# Antibody Fv design against a DUF1425 domain-containing protein

A tyrosine stood out at the target site, sitting on a strand just past an arginine-leucine-arginine loop. The target was a DUF1425 domain-containing protein from Gammaproteobacteria, and the binder was an antibody Fv. All structures and binding effects here were computed, not measured.

Target sequence: MNRDFHGLRSLLPGKAAWLIPALVLLLSACATHKTPDEVVLAPSLTGLVQIETLTESNDNGLLRVKITGRNMIDRVLTMDYQFDWLDKDGQMVDSVLSRKTRFTADRLRYFTIDGIAPSADVVSYRLYIDERAR

Starting binder: VH: EVQLVESGGGLVQPGRSLRLSCAASGFRVRHAPVHWVRQAPGKGLEWVSGIEAFGVNTGYADSVKGRFTISRDNAKNSLYLQMNSLRAEDTALYYCAKPSPFDEDQPGYFDVWGQGTMVTVSS VL: DIQMTQSPSSVSASVGDRVTITCRATQGIMDYLAWYQQKPGKAPKLLIYAASKLQSGVPSRFSGSGSGTDFTLTISSLQPEDFATYYCQQRLSTPITFGGGTKVEIK

This is the structural model for those sequences.
Amino acid sequence: MNRDFHGLRSLLPGKAAWLIPALVLLLSACATHKTPDEVVLAPSLTGLVQIETLTESNDNGLLRVKITGRNMIDRVLTMDYQFDWLDKDGQMVDSVLSRKTRFTADRLRYFTIDGIAPSADVVSYRLYIDERAR
Amino acid sequence: EVQLVESGGGLVQPGRSLRLSCAASGFRVRHAPVHWVRQAPGKGLEWVSGIEAFGVNTGYADSVKGRFTISRDNAKNSLYLQMNSLRAEDTALYYCAKPSPFDEDQPGYFDVWGQGTMVTVSS
Amino acid sequence: DIQMTQSPSSVSASVGDRVTITCRATQGIMDYLAWYQQKPGKAPKLLIYAASKLQSGVPSRFSGSGSGTDFTLTISSLQPEDFATYYCQQRLSTPITFGGGTKVEIK
């Protein structure tokens, strides 16, 4: 009997339902997860994606960056990533090597992004992650 | 070789404090999450706390929230568990544990464990 | 919070027996489940990850199956070194939770 009335709760005010999702989103955005300074998530991905690990290593004199993240929601996310590779002066190393790459993260699944710097002049980076429309 | 070594356990009276250490080798604690898992004598495993790979984001079991604090010292490549207001039910063997490396869409699971450090809380 | 229920709590078995251990989650956890073996005085050892994938160095007599809420660890032919306590663990979300354990004993 009590289980049969779950539908009545969902039929209660639509305005309250909107407030609840907005409140949850605000709490998620404010409180709980810090993205590494090297990673820039598009605003549309706030609360949808969490970055869980970041590894920087040397691959034969080249900076290698590997991150793991997680799709936190119950839908597939189609995203792009792009590395901006920076030299010691903060200048981008050749834009040909800053390719935007498409990937998908299945609902509630982990994903990895792995990049190797195009030259030994690279000492730092910025990784941009954005959601594709559709 | 990846290793975790716990220390700092001992006998302590209720209401007192104790700080556990977890020394890591073979990886950087800055770049991987690390967790504390405890096991009371003759009982099952209980997750206590975890710290994310970067930043200060932490998680706690309800049973220890507000009393225990997990922290990381990247220079010493170590984790700590500050345990305040200890109770008899905190008596356990405390492990630190590291999730496996991530691989494609597979989540990390605890594949590296220390040997544990025993905490006994009694009068 | 996601609770994990293991059954049985213990089993008495002979060498060569097939042993089956179950683990149930209070909500769907996809395949985000691991199985651990623990011997007295030792840290847990990861056996199975992602519900069904065998960890490196674990004998092929161990297998895992299931997804969603119901999971099974099977030991196809029990060996003397397999007498231990086994735990399941979910990691879909925090708090991370373990099953209560299943002790496998010599009959």

HC and LC mark the binder's heavy and light chains, and residues without either label belong to the target. Numbering runs sequentially along each chain and follows no antibody scheme. Each trial was built on and compared with the best design so far, called the parent sequence.

## Trial 1: HC F54Y

HC F54Y added a hydroxyl to a CDR-H2 ring whose contacts were unknown, as the starting binder had no reliable placement. Predicted affinity was higher, and the change was kept. The tyrosine lay against target K34, P36, I51, E52 and T53 and hydrogen-bonded to the backbone of L54. The hydroxyl probably anchored the ring along this strand.

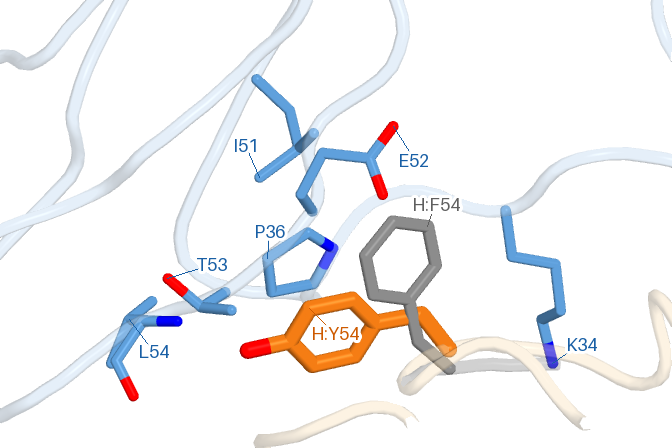
HC F54Y beside target K34, P36 and I51 to L54, with the old binder overlaid on the new pose, the old side chain gray, the new one orange and target residues blue. Each close-up shows one of several predicted models, with close polar atoms joined by dashes; the text follows the consensus of the predictions, so the two can differ.

## Trial 2: LC Q27T/Y32W

In CDR-L1, LC Q27 had no lasting target contact, while LC Y32 rested on R109 and Y110 and hydrogen-bonded to the L108 backbone. With LC Q27T/Y32W, computed binding went down sharply, and the pair was dropped. The binder could no longer be placed reliably. Tryptophan, bulkier and lacking the hydroxyl, was the likelier cause, though neither change was tested alone.

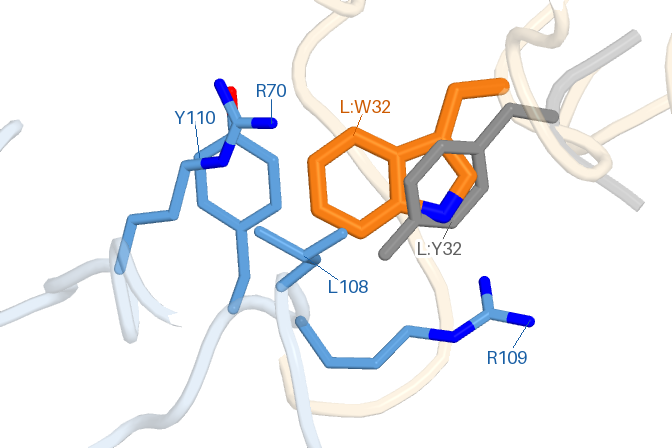
LC Y32W with target R70, L108, R109 and Y110.

## Trial 3: LC L92F

LC L92F replaced a CDR-L3 leucine whose backbone hydrogen-bonded to target R70. The variant was a better predicted binder and became the parent sequence. That bond survived, and the new ring reached L108, plausibly covering its hydrophobic surface. The pose also shifted, bringing HC H31 onto T55 and giving LC R91 a hydrogen bond to Y110.

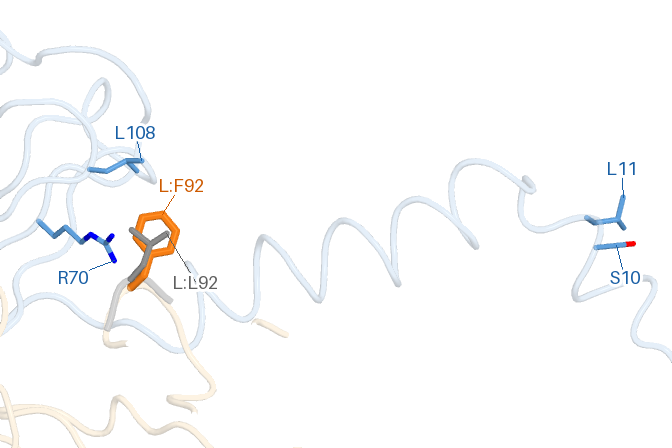
LC L92F with target S10, L11, R70 and L108.

## Trial 4: HC E52K/D103E

HC E52 in CDR-H2 sat close to the like charge of the target's own E52, and HC D103 in CDR-H3 had no stable contact. HC E52K/D103E was expected to enhance affinity, and both changes were carried forward. The lysine formed a salt bridge with target E52, hydrogen-bonded to Q50 and leaned on H33, whereas HC E103 only grazed K66 and T112. HC Y54 regained its bond to the L54 backbone, and LC R91 lost its bond to Y110. Turning repulsion into attraction was the likely benefit, although the changes were not separated.

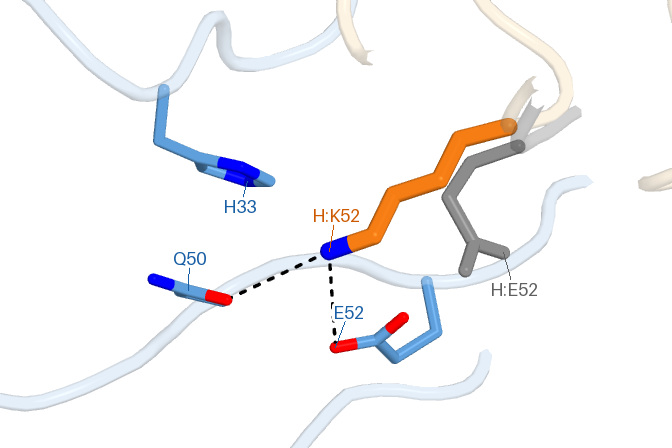
HC E52K with target H33, Q50 and E52.

## Trial 5: HC K52R

HC K52R exchanged the lysine engaging target H33, Q50 and E52 for another positive residue. Predicted affinity was lower, so lysine stayed. Arginine kept the salt bridge and hydrogen-bonded to H33, but the Q50 bond disappeared, as did the bond from HC Y54 to L54. Charge alone seemed insufficient, with the smaller amine fitting better.

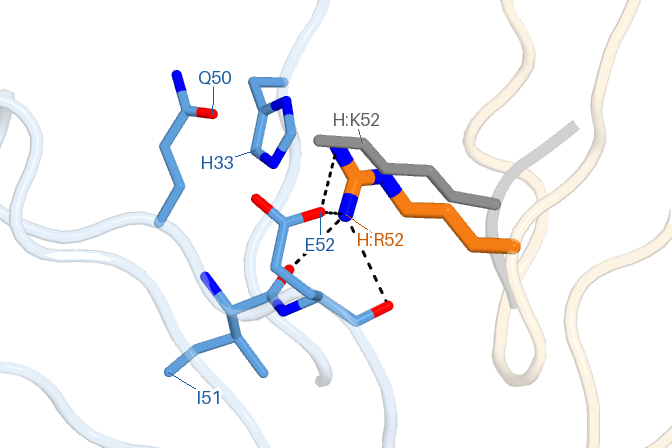
HC K52R with target H33, Q50, I51 and E52.

## Trial 6: HC N57H/LC Y32D

HC N57 in CDR-H2 touched target H33 and hydrogen-bonded to the K34 backbone, while LC Y32 held L108, R109 and Y110. By the model, HC N57H/LC Y32D was far less likely to bind, and it was discarded. No dependable pose emerged. Aspartate might have complemented R109, but it removed the aromatic ring, and histidine may have disrupted the K34 bond. Either could have been responsible.

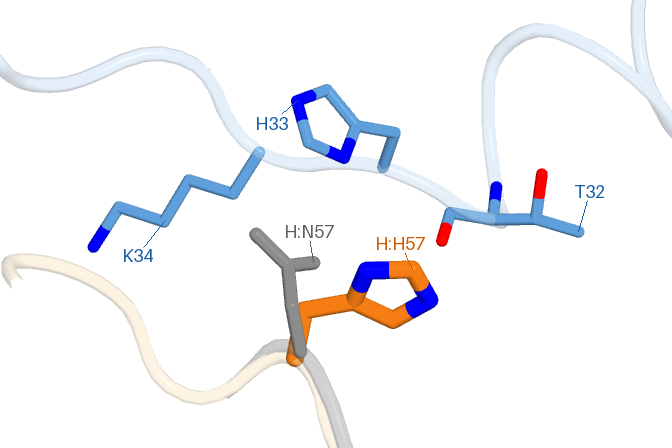
HC N57H overlaid on the parent pose, with target T32, H33 and K34.

## Trial 7: HC D105F

HC D105F replaced a CDR-H3 aspartate that lay against target R109, formed a salt bridge with it and paired backbone to backbone with Y110. Computed binding fell steeply, and the parent sequence stood. The variant found no convincing position on the target. Losing the charge partner for R109, together with the added bulk, probably unseated the loop.

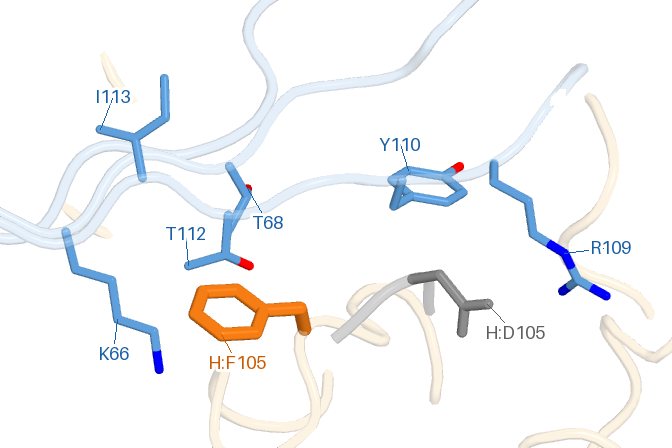
HC D105F overlaid on the parent pose, with target residues including K66, R109 and Y110.

## Trial 8: HC V56Y

HC V56Y enlarged a CDR-H2 residue resting on target K34. Predicted affinity was about the same, and valine was retained. Tyrosine likewise touched only K34, while HC K52 lost its packing against H33 and HC Y54 its bond to L54. The larger ring apparently found nothing more to grip.

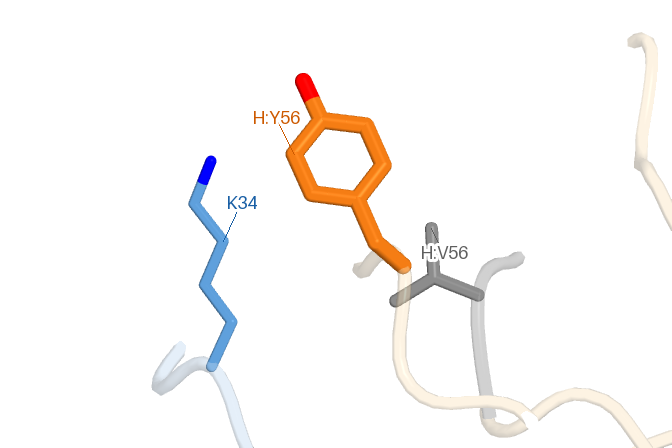
HC V56Y with target K34.

## Trial 9: HC Q106L

HC Q106L altered a CDR-H3 glutamine that only brushed target R109 and Y110. The result was a much poorer predicted binder and was set aside. Leucine made no lasting contact, and the pose moved. HC F102 came away from target E52 and T53, and HC K52 stopped packing against H33, although LC R91 gained contact with Y110. Glutamine may have mattered by supporting the loop's shape.

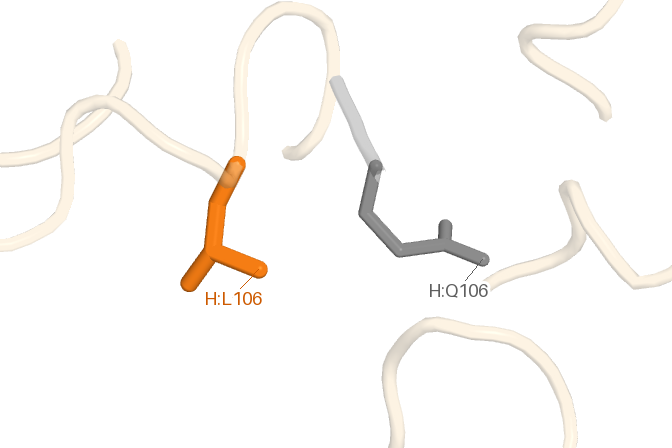
HC Q106L, with the old binder overlaid on the new pose.

## Trial 10: HC F102S/Q106M

In CDR-H3, HC F102 nestled against target E52, T53, T68 and Y110, while HC Q106 skimmed R109 and Y110. HC F102S/Q106M was expected to reduce affinity greatly and was not kept. In a shifted pose, methionine reached Y110, but serine held nothing, and HC D105 lost its packing and salt bridge with R109. Removing the ring plausibly cost much, though the glutamine had already appeared sensitive to replacement.

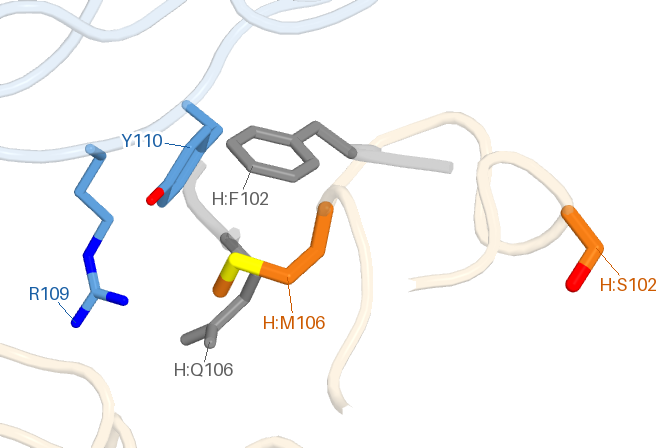
HC F102S/Q106M with target R109 and Y110, the old binder overlaid on the new pose.

## Trial 11: HC V34M/P99L

HC V34M/P99L changed one residue in CDR-H1 and one in CDR-H3, neither in stable contact with the target. Computed binding went up, making this the parent sequence. The new residues also stayed off the target, and HC Y54 lost its bond to the L54 backbone, bonding in this design to that of I51. The contacts did not explain the gain, though better packing within the binder was possible.

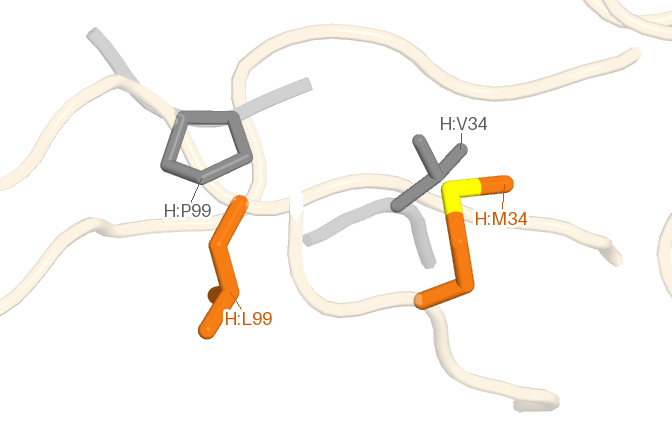
Close-up of HC V34M/P99L.

## Trial 12: HC P101V

HC P101V removed a CDR-H3 proline with no persistent target contact. Computed binding was essentially unchanged, and proline stayed. Valine just grazed target K66, suggesting that neither this touch nor the proline's rigidity counted for much.

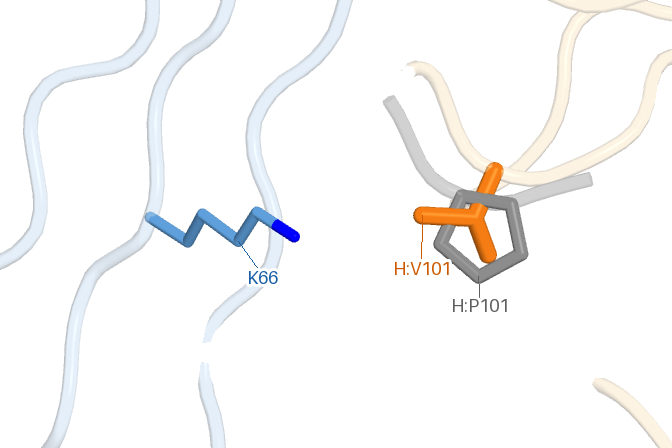
HC P101V with target K66.

## Trial 13: HC Y54L/LC I96R

HC Y54 covered target P36, I51, E52 and T53 and bonded to the I51 backbone, whereas LC I96 in CDR-L3 had no regular contact. HC Y54L/LC I96R had far lower predicted affinity and was rejected. Leucine covered the same patch plus L54 but made no hydrogen bond, and HC N57 lost its bond to K34. Arginine found no target partner. The missing hydroxyl, the new charge or both may have hurt.

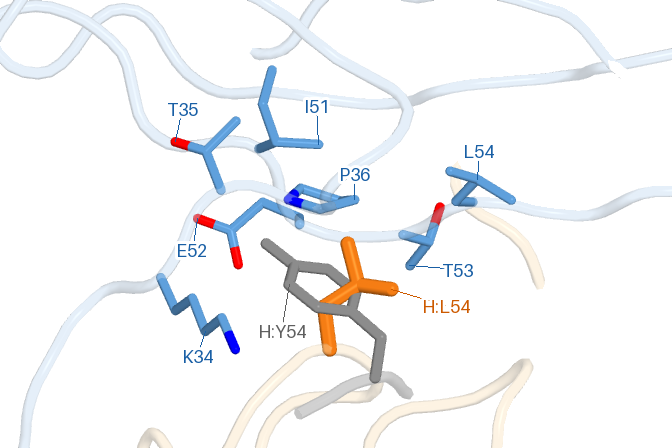
HC Y54L with target K34 to P36 and I51 to L54.

## Trial 14: HC P33S/Q106L

HC P33 in CDR-H1 sat against target T53, and HC Q106 lightly touched R109 and Y110. By the model, HC P33S/Q106L was less likely to bind, so neither change was adopted. Serine lost T53, leucine only brushed Y110, and HC D105 lost its salt bridge to R109, though LC R91 bonded to Y110. Replacing the glutamine again coincided with disturbed CDR-H3 contacts, leaving the serine's share uncertain.

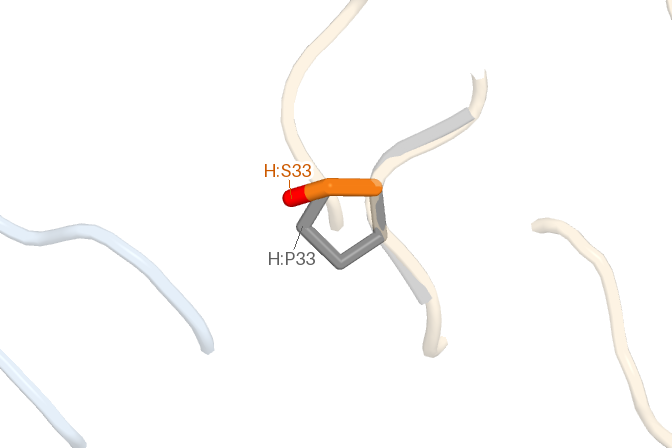
HC P33S, with the old binder overlaid on the new pose.

## Trial 15: HC P101V/LC I96R

HC P101V/LC I96R replaced two residues that lacked steady contact with the target. The variant was a far poorer predicted binder and was abandoned. Its placement was unreliable. Since HC P101V alone had been neutral in the same parent sequence, LC I96R was the probable cause, perhaps because a long, charged side chain disturbed packing between the two chains.

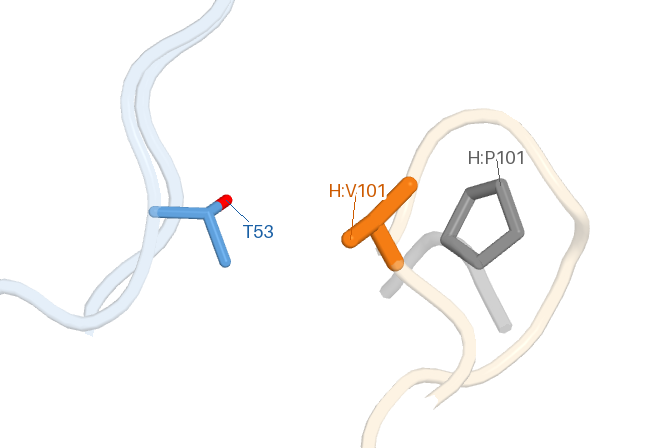
HC P101V overlaid on the parent pose, with target T53.

## Trial 16: HC K52Q/Y54L

HC K52 bonded to target H33, Q50 and E52, and HC Y54 lay over P36 and I51 to T53. With HC K52Q/Y54L, computed binding went down, and the parent sequence was retained. Glutamine scarcely reached target H33, I51 and E52, while leucine preserved the packing without the backbone bond. The lost polar interactions probably explained the decline. It was milder than in trial 13, further implicating LC I96R there.

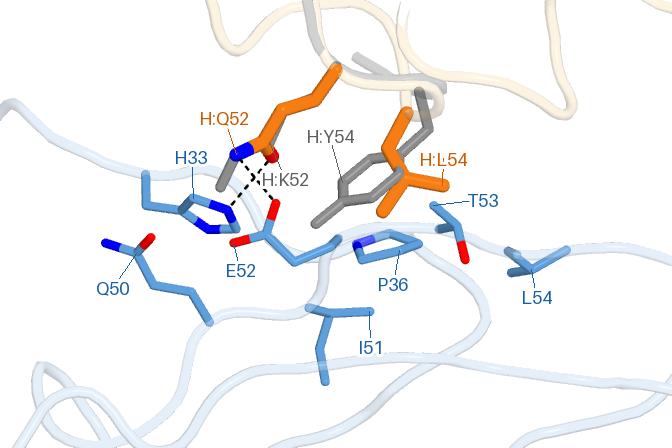
HC K52Q/Y54L with target H33, P36 and Q50 to L54.

## Trial 17: HC G108P

HC G108P put proline at a CDR-H3 glycine with no lasting target contact. The change was expected to reduce affinity and was left out. Proline made no stable contact either, and HC H31 came off T55. Its restricted backbone may have altered how neighbouring loops sat.

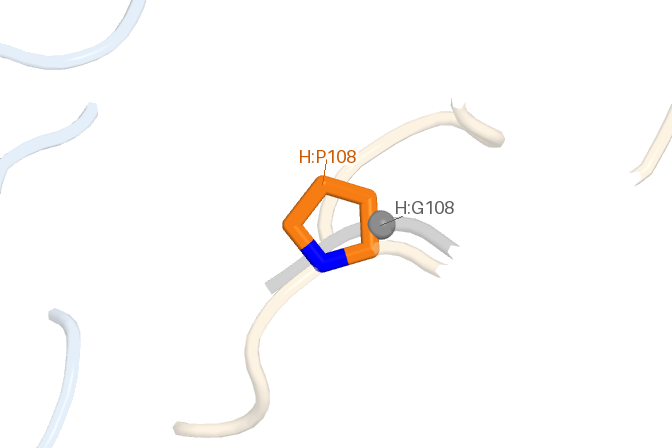
Close-up of HC G108P.

## The final design

The best design came from trial 11 and carried HC V34M/E52K/F54Y/P99L/D103E and LC L92F. It was a far better predicted binder than the start, with a confidently modelled interface.

Final binder: VH: EVQLVESGGGLVQPGRSLRLSCAASGFRVRHAPMHWVRQAPGKGLEWVSGIKAYGVNTGYADSVKGRFTISRDNAKNSLYLQMNSLRAEDTALYYCAKLSPFEEDQPGYFDVWGQGTMVTVSS VL: DIQMTQSPSSVSASVGDRVTITCRATQGIMDYLAWYQQKPGKAPKLLIYAASKLQSGVPSRFSGSGSGTDFTLTISSLQPEDFATYYCQQRFSTPITFGGGTKVEIK

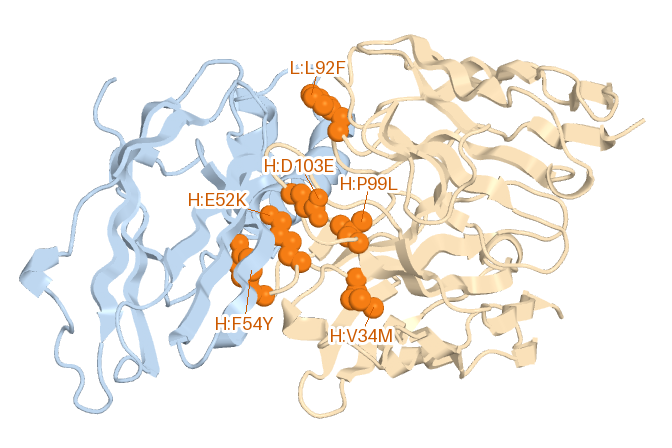
The final complex, with the target pale blue, the binder pale orange and side chains that differ from the start as orange spheres.

## What the predictions favored

Around target R109 and Y110, the predictions favored acidic residues among aromatic ones. HC D105 and LC D31 paired with R109, while LC Y32, HC F102 and HC P107 surrounded Y110. The hydrophobic LC F92 and LC M30 covered L108.

Around target E52, they favored lysine at HC 52, a tyrosine at HC 54 that could both pack and bond to the strand's backbone, and asparagine at HC 57 against H33 and K34. HC H31 and HC P33 added packing against T55 and T53.

The predictions argued against an acid facing target E52, arginine in place of HC K52, and a bulky hydrophobe at HC 105. Paired changes also cast doubt on replacing LC Y32 or HC F102. Having little target contact did not make a position free to change: the model preferred keeping HC Q106, HC G108 and the hydrophobic LC I96, and it favored HC M34 and HC L99 as a pair.